The target is the DUF11 domain-containing protein from Moraxella lincolnii.

Target sequence: MPLNAQTQLVRGNVIEYHVYLTNTNNDRIRTMKANITISNGVQLLGAVSPEATMGSVDGQNFYPMPLRTQVGGQIQPILLGQYKALQWQIEDVGLNQTANVSYRVVVE

Starting binder sequence: QQVHIKHSFALSFGNGKPRYFDIDPNQDWTDEKIEEAVDKVLKEAKKHYPKKDYKRLKKILKDILKEIIS

Folding the sequences together gives this model.
């Protein structure tokens, strides 16, 4: 099912966001964290790369991805538009190597 | 732990040609510099969004940049 294709305005109002994190230490970094907040006025659209480790619907409480909820006794994934934050744990970033996380949002 | 962080935004209207602008959060950002940076990006990318969206996109990009540098 296409993501909110009801109005077709979604295609004209997409922001793709990238964060580049370069290890400038004298040694490898075993675990590097990247935290991203989904700003007001946009909604997570997808293209999350790499897969995020943790997510949040309130920006405060984080749970392992994919976030799920129970509706009528059935567990189902939370809608992408409900996310308010994403977190990545990136392992084994070598000397002078750069990690990249990215995602797309739609402007409301 | 020493990590250099660079942020890039890409504004895309589904044509697959994103326009990137780089944000170094360690620069000395004033409100005026924020405004200028966002205006420059939106002007360079004007072919990639409807003109009616300019004010809304500007507000959103300014809010994102302020959050990054805070």
């Amino acid at each position: 099912m296409p993501l909110n294709a009801q109005t077709q305005l979604v295609r004209g109002n997409v922001i793709e966001y990238h964060v580049y994190l370069t290890n400038t230490n004298n040694d490898r970094i075993r675990t590097m964290k990247a935290n991203i907040t989904i700003s007001n006025g946009v909604q997570l659209l997808g293209a999350v790369s790499p897969e995020a480790t943790m997510g949040s619907v309130d920006g405060q409480n984080f749970y392992p991805m994919p976030l799920r909820t129970q509706v009528g006794g059935q567990i189902q994934p939370i809608l992408l538009g409900q996310y308010k934050a994403l977190q990545w744990q990136i392992e084994d970033v070598g000397l002078n190597q750069t990690a990249n996380v990215s995602y797309r949002v739609v402007v409301e | 732990q020493q990590v250099h962080i660079k942020h890039s935004f890409a504004l895309s209207f589904g044509n697959g040609k994103p326009r990137y602008f780089d944000i170094d959060p360690n620069q000395d950002w004033t409100d005026e510099k924020i405004e200028e940076a966002v205006d420059k990006v939106l002007k360079e990318a004007k072919k990639h969004y409807p003109k009616k969206d300019y004010k809304r996109l500007k507000k959103i990009l300014k809010d994102i940049l302020k959050e990054i540098i805070s």

All structures and binding outcomes described here were computed, not measured.

## Candidate 1: Q2->S/F9->K

With Q2->S/F9->K, predicted binding was weaker than for the starting design, which remained the incumbent. Binder Q2, in the N-terminal loop, had hydrogen-bonded to target T24 and N25, while F9, on the binder's first strand, had rested against target I15 and Y17. The mutant could not be placed reliably on the target. Putting a charge on that hydrophobic patch was a plausible cause, although neither mutation was tested alone.

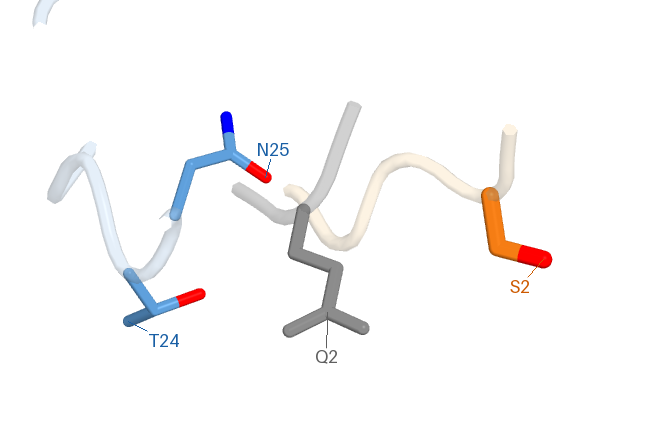
Q2->S near target T24 and N25, overlaid on the earlier pose, with the old side chain gray, the new one orange and target residues blue. Each close-up shows one of several predicted models, with close polar atoms joined by dashes; some don't hold up in repeat predictions, and the text doesn't count them.

## Candidate 2: I64->L

I64->L left predicted binding essentially unchanged and was not kept. In the binder's second helix, isoleucine had only grazed target I15 and S39, whereas leucine settled against target Y17. Binder K52 also gained a hydrogen bond to target N13, but these new contacts brought no clear advantage.

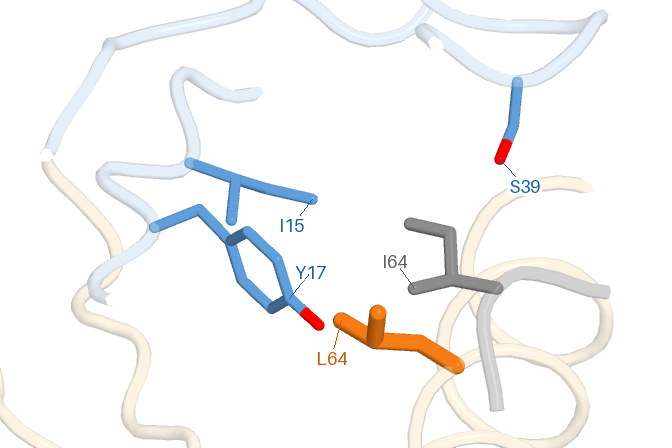
I64->L beside target I15, Y17 and S39.

## Candidate 3: Q2->N

Q2->N outperformed the incumbent in silico and was carried forward. Asparagine preserved the backbone hydrogen bonds to target T24 and N25 and added close contact with T24, while binder Q1 lost its contact with target I29. Being one methylene shorter, the new amide side chain may have fitted more snugly against this target loop.

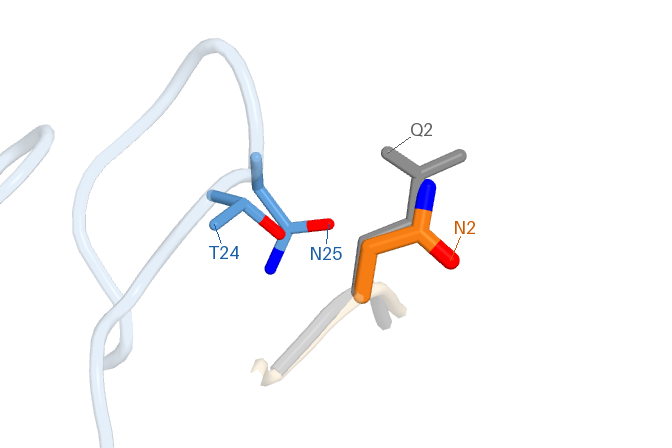
Q2->N beside target T24 and N25.

## Candidate 4: L11->Y

Predicted affinity was lower with L11->Y, so leucine stayed. This residue of the binder's first strand had made only light contact with target V14 and I15, and the mutant's binding mode was uncertain. So faint a contact did not explain the loss, though there may have been too little room for an aromatic ring.

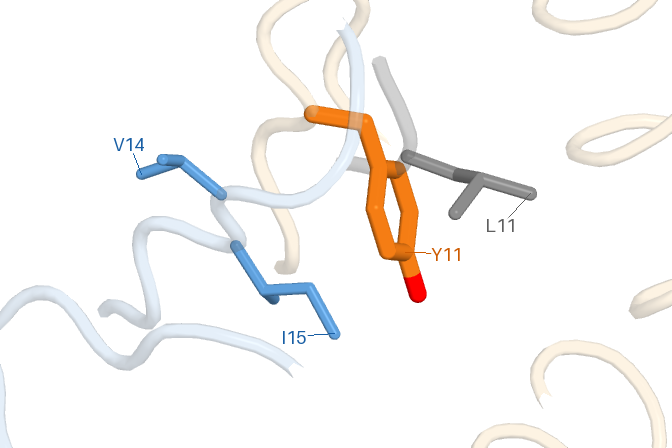
L11->Y next to target V14 and I15.

## Candidate 5: V3->T/K6->S

The pair V3->T/K6->S was inferior by the score and was dropped. On the binder's first strand, V3 had nestled against target L21 and M32, and K6 had lain along target Y20 while sharing backbone hydrogen bonding with it. No dependable complex emerged. Threonine would bring a hydroxyl to a nonpolar site, and serine would cover less of the tyrosine ring, so either could have contributed.

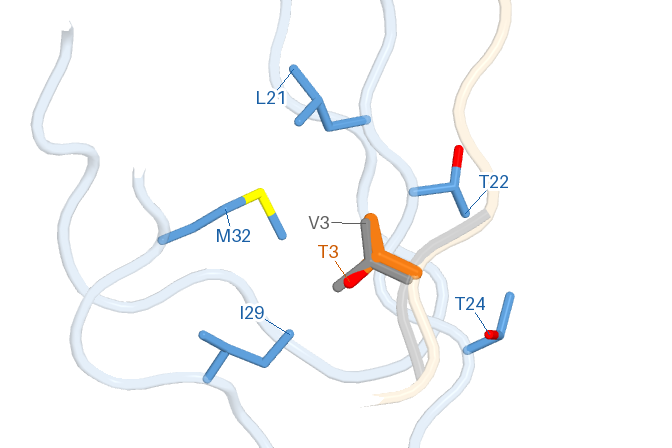
V3->T among target L21, T22, T24, I29 and M32.

## Candidate 6: Y49->Q/P50->R

Y49->Q/P50->R was about level with the incumbent in silico and did not replace it. Both binder loop residues had brushed target N13; glutamine still did, while arginine found no lasting partner. Elsewhere, binder E67 gained a hydrogen bond to target S39 and binder D53 lost one to target N13. The loop appeared to tolerate polar replacements.

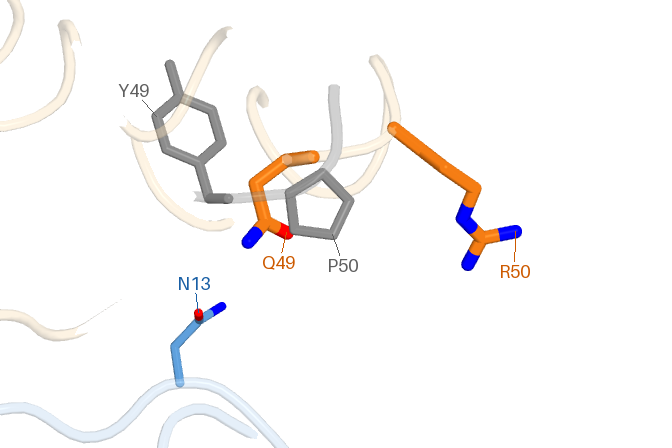
Y49->Q/P50->R near target N13, with the old binder overlaid on the new pose.

## Candidate 7: V3->A

On its own, V3->A reduced predicted binding, and valine was retained. Alanine lacks the two methyl groups with which binder V3 had reached target L21 and M32. Although the new contacts could not be established, this single mutation suggested that the site needed more hydrophobic bulk than alanine offers.

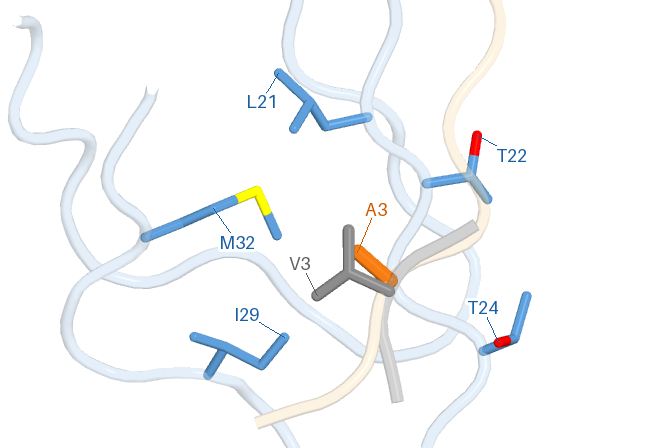
V3->A with target L21, T22, T24, I29 and M32.

## Candidate 8: F9->E/Y49->L

Predicted binding was far weaker for F9->E/Y49->L, which was discarded. In the incumbent, binder F9 had leaned on target Y17, and binder Y49 had only skimmed target N13. The mutant had no well-defined position on the target. Since position 49 had already accepted glutamine, the likelier cause was the cost of stripping water from a glutamate at a hydrophobic contact.

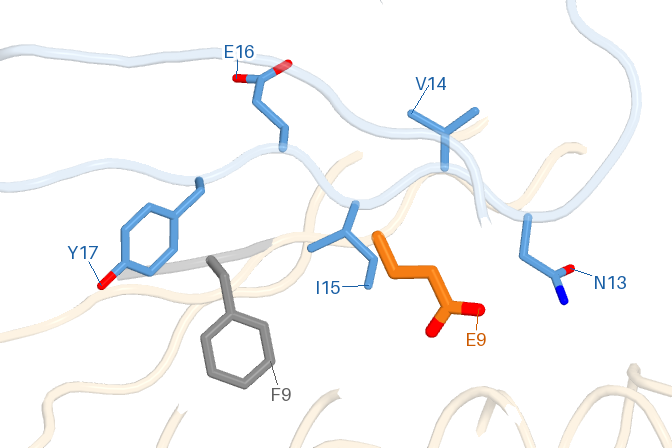
F9->E overlaid on the earlier pose, beside target N13 through Y17.

## Candidate 9: N2->L/K6->Y

N2->L/K6->Y underperformed in silico, and the incumbent stood. Binder N2 had fitted against target T24 and hydrogen-bonded to T24 and N25, while binder K6 had paired with target Y20. Both replacements could in principle keep the backbone bonds, yet no trustworthy arrangement was found. Bulkier, less polar side chains may have suited one or both sites poorly.

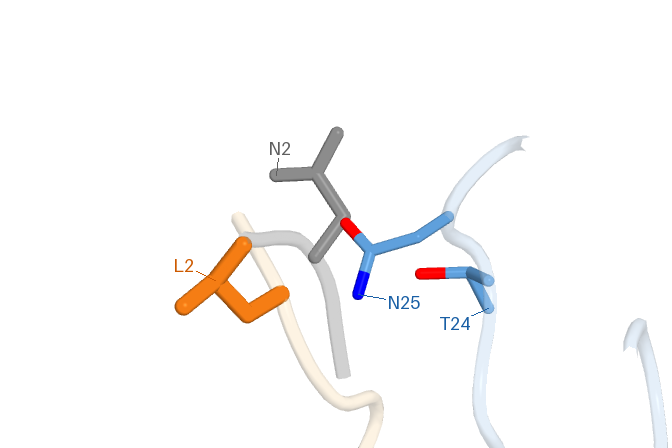
N2->L next to target T24 and N25.

## Candidate 10: L11->E/L61->G

With L11->E/L61->G, predicted affinity was much lower, and neither mutation was kept. Both binder leucines had lightly touched target I15, with L11 also near target V14, and the mutant's placement was unresolved. Those slight contacts hardly accounted for the loss. A charge beside nonpolar residues, or a flexible glycine destabilizing the binder's second helix, might have been responsible.

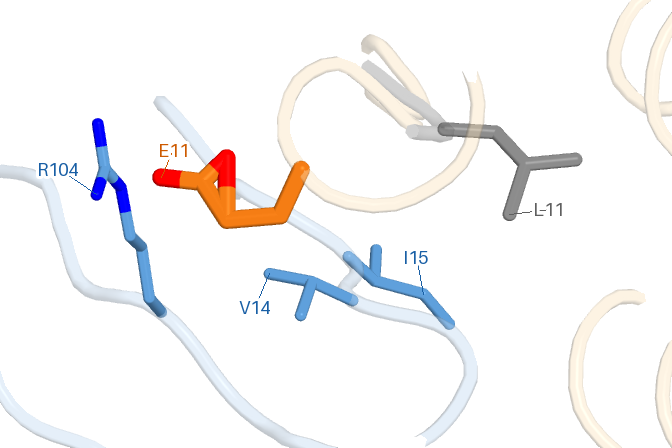
L11->E overlaid on the earlier pose, with target V14, I15 and R104.

## Candidate 11: V3->K/F9->W

V3->K/F9->W proved inferior by the score and was set aside. It altered two hydrophobic contacts, binder V3 with target L21 and M32 and binder F9 with target Y17, and yielded no reliable complex. Lysine's charge probably clashed with the first site, and tryptophan may have been too large for the second, but their effects could not be separated.

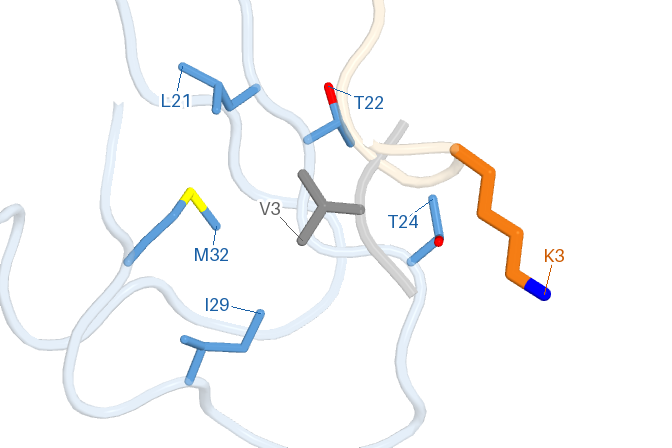
V3->K overlaid on the earlier pose, among target L21, T22, T24, I29 and M32.

## Candidate 12: K6->M

The single mutation K6->M weakened predicted binding, so lysine remained. Binder K6 had met target Y20 through both backbone bonding and packing, and the mutant's contacts were uncertain. Methionine is similar in length but uncharged, which hinted that polarity mattered here, although the contacts did not show why.

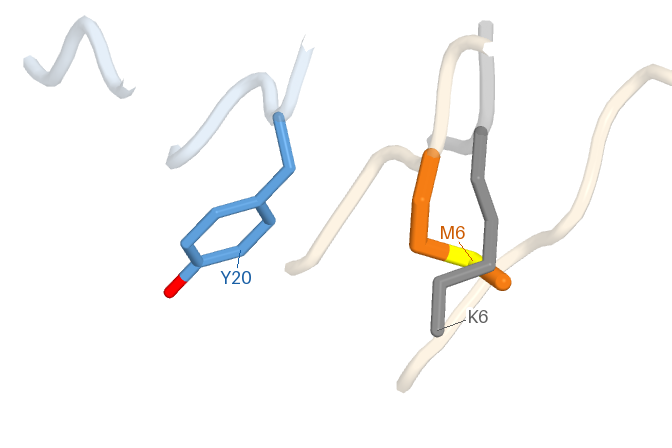
K6->M beside target Y20.

## Candidate 13: H4->Q/L57->N

Predicted binding was reduced by H4->Q/L57->N, and the pair was not adopted. Binder H4 had bonded backbone to backbone with target T22, and L57, in the binder's second helix, had sat against target V107. The mutant could not be positioned with confidence. Glutamine can make the same backbone bond, so the loss of leucine's nonpolar contact seemed the more probable explanation.

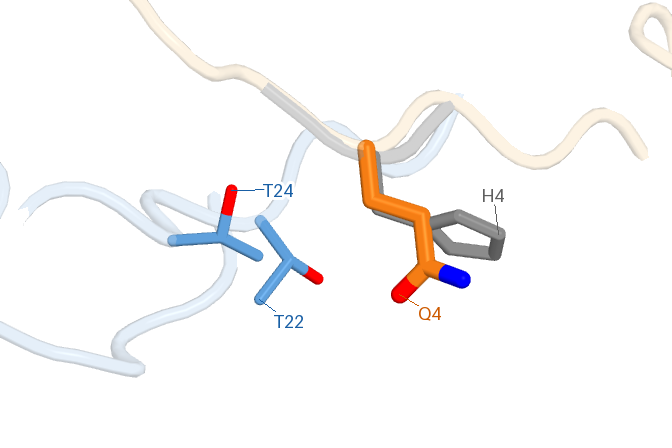
H4->Q near target T22 and T24.

## Candidate 14: L61->A/I64->K

L61->A/I64->K gave about the same predicted affinity as the incumbent, which was retained. Binder A61 gave up the faint contact with target I15. Binder K64 lay against target Y17 as isoleucine had, presumably through its hydrocarbon stem, and added hydrogen bonds to target Y103 and the backbone of target T37. Several other contacts shifted too. The new bonds may only have repaid the cost of taking polar groups out of water.

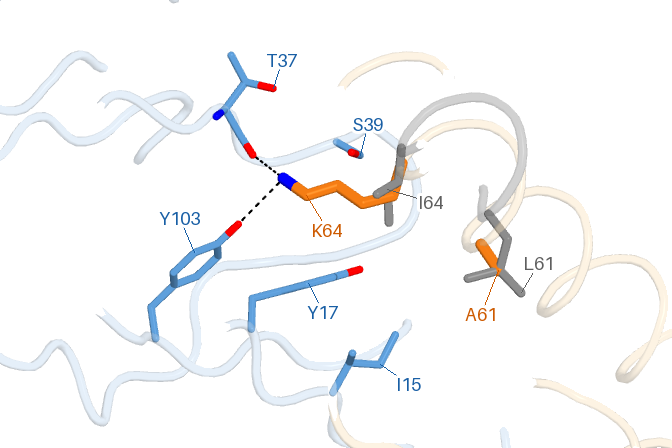
L61->A/I64->K with target I15, Y17, T37, S39 and Y103.

## Candidate 15: H7->Y/A10->S

H7->Y/A10->S was superior by the score and became the incumbent. On the binder's first strand, H7 had touched target Y17 and V19 and hydrogen-bonded to Y17; tyrosine kept only the V19 contact. Serine preserved alanine's backbone pairing with target E16.

Elsewhere, binder Q1 regained target I29, binder Y49 replaced D53 in hydrogen bonding to target N13, and binder E67 bonded to target S39. The local contacts did not explain the gain, which may have reflected a wider settling of the interface and could not be assigned to either mutation.

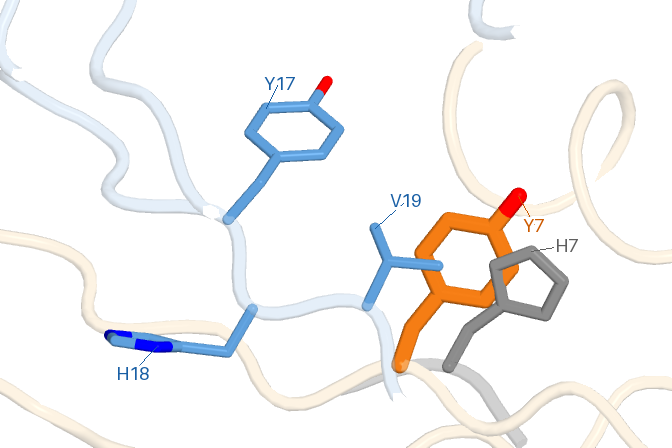
H7->Y beside target Y17, H18 and V19.

## Candidate 16: F9->L/N15->P

Predicted binding was far stronger with F9->L/N15->P, and both mutations were carried forward. Binder L9 engaged target I15 and Y17 just as phenylalanine had. In the following binder loop, N15 had grazed target Q8 and proline made no persistent contact, but nearby binder F13 gained contacts with target N13 and I15.

The smaller leucine may have let the strand seat better while staying hydrophobic, or proline may have stiffened the loop so as to present F13. No candidate separated these possibilities.

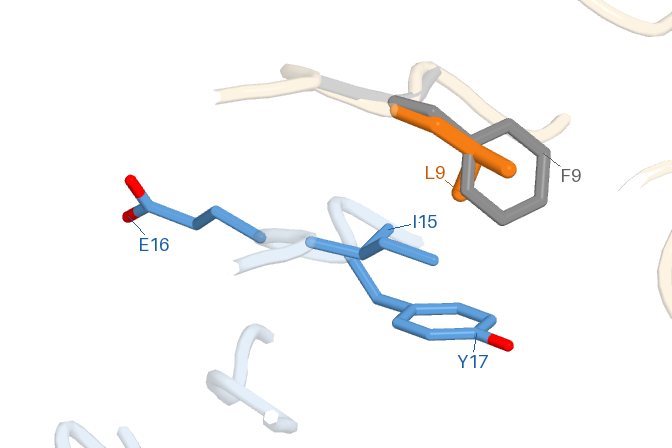
F9->L beside target I15, E16 and Y17.

## Candidate 17: K6->E

After K6->E, predicted binding was effectively unchanged, and lysine was kept. In this incumbent, binder K6 held target Y20 through the backbone alone, and glutamate did likewise. Together with the methionine result, this suggested that polarity mattered more than the sign of the charge, though the two were tested on different incumbents.

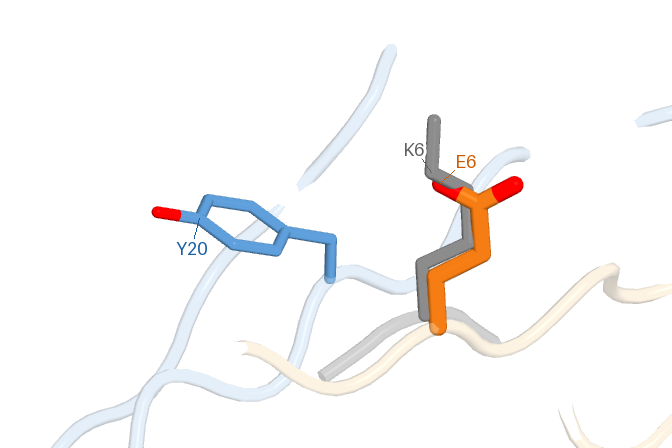
K6->E next to target Y20.

## Candidate 18: S12->N

S12->N roughly matched the incumbent in silico and was not carried forward. At the end of the binder's first strand, asparagine maintained the backbone pairing with target V14, and added close contact with that residue and a further hydrogen bond to its backbone. Competition from water may have left those additions worth little.

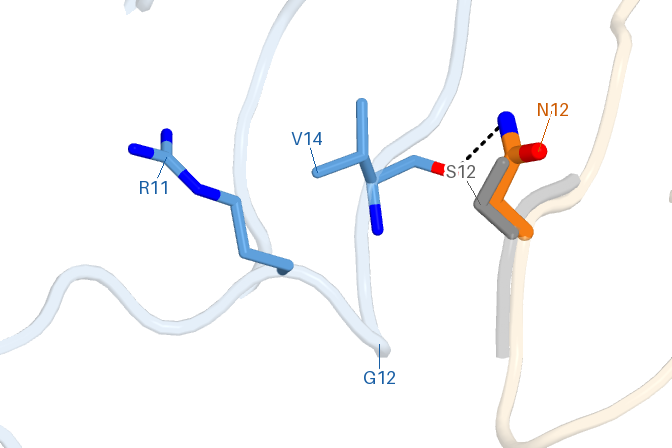
S12->N near target R11, G12 and V14.

## Candidate 19: K6->L/R56->Q

K6->L/R56->Q underperformed by a wide margin in silico and was rejected. Binder L6 kept the backbone pairing with target Y20 and added packing there, while binder Q56, like arginine, hydrogen-bonded from the second helix to the backbone of target E108.

The losses lay elsewhere. Although binder I60 gained contact with target V107, binder S12 lost its pairing with target V14, and binder F13 lost target N13 and I15. Loosening at that end of the strand was a plausible cause, but which mutation produced it was unclear.

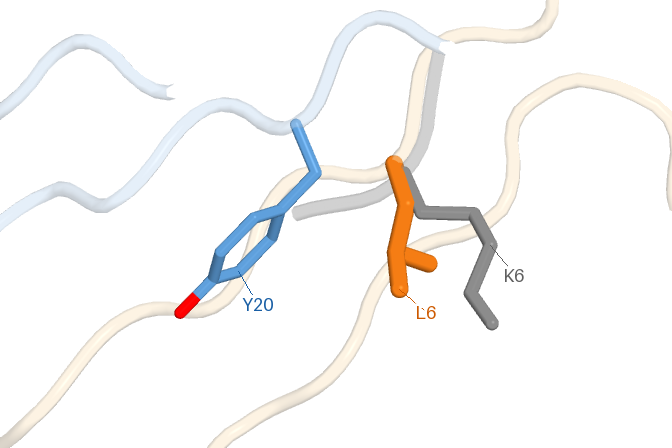
K6->L alongside target Y20.

## The final design and what the target favored

The best design was candidate 16, which carried Q2->N/H7->Y/F9->L/A10->S/N15->P and had far higher predicted affinity than the starting binder.

Final binder sequence: QNVHIKYSLSLSFGPGKPRYFDIDPNQDWTDEKIEEAVDKVLKEAKKHYPKKDYKRLKKILKDILKEIIS

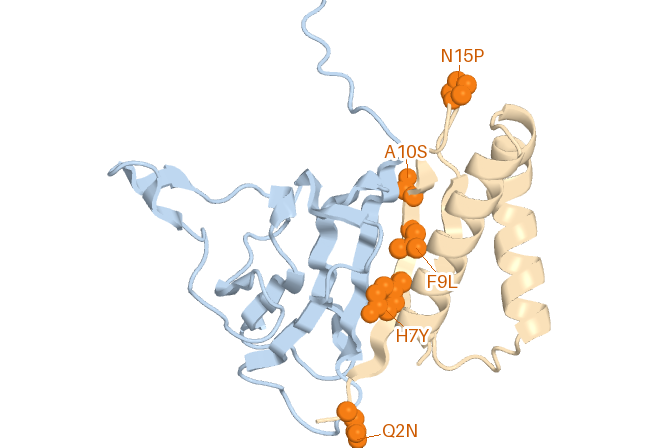
The whole final complex, with the target pale blue, the binder pale orange and side chains that differ from the start as orange spheres.

The predictions favored a binder strand running antiparallel to the target's strand, with binder positions 2, 4, 6, 8, 10 and 12 pairing through the backbone with target T24, T22, Y20, H18, E16 and V14. All six ended with polar side chains. Asparagine was preferred to glutamine at position 2, lysine or glutamate served at 6, and serine or asparagine at 12.

The alternating positions supplied hydrophobic contact: binder V3 with target L21 and M32, I5 with target L21, Y7 with target V19, L9 with target I15 and Y17, and L11 with target I15. Medium-sized aliphatic residues fared best at 3, 9 and 11, though L9 arrived together with P15, as Y7 did with S10. Beyond the strand, contact of binder F13 with target N13 and I15 appeared with a large predicted gain and vanished with a large predicted loss. The second helix added binder L57 against target V107 and binder I64 against target Y17, where leucine or lysine could also reach.

The predictions argued against shrinking binder V3, placing tyrosine at 11 or putting methionine at 6. On the less direct evidence of paired mutations, they also disfavored charges at 3, 9 and 11, other hydrophobic residues at 6, a polar residue at 57 and glycine at 61. Extra hydrogen bonds at the margins brought little, and the favored design kept its strand paired from end to end, with closely fitting hydrophobic side chains along one face.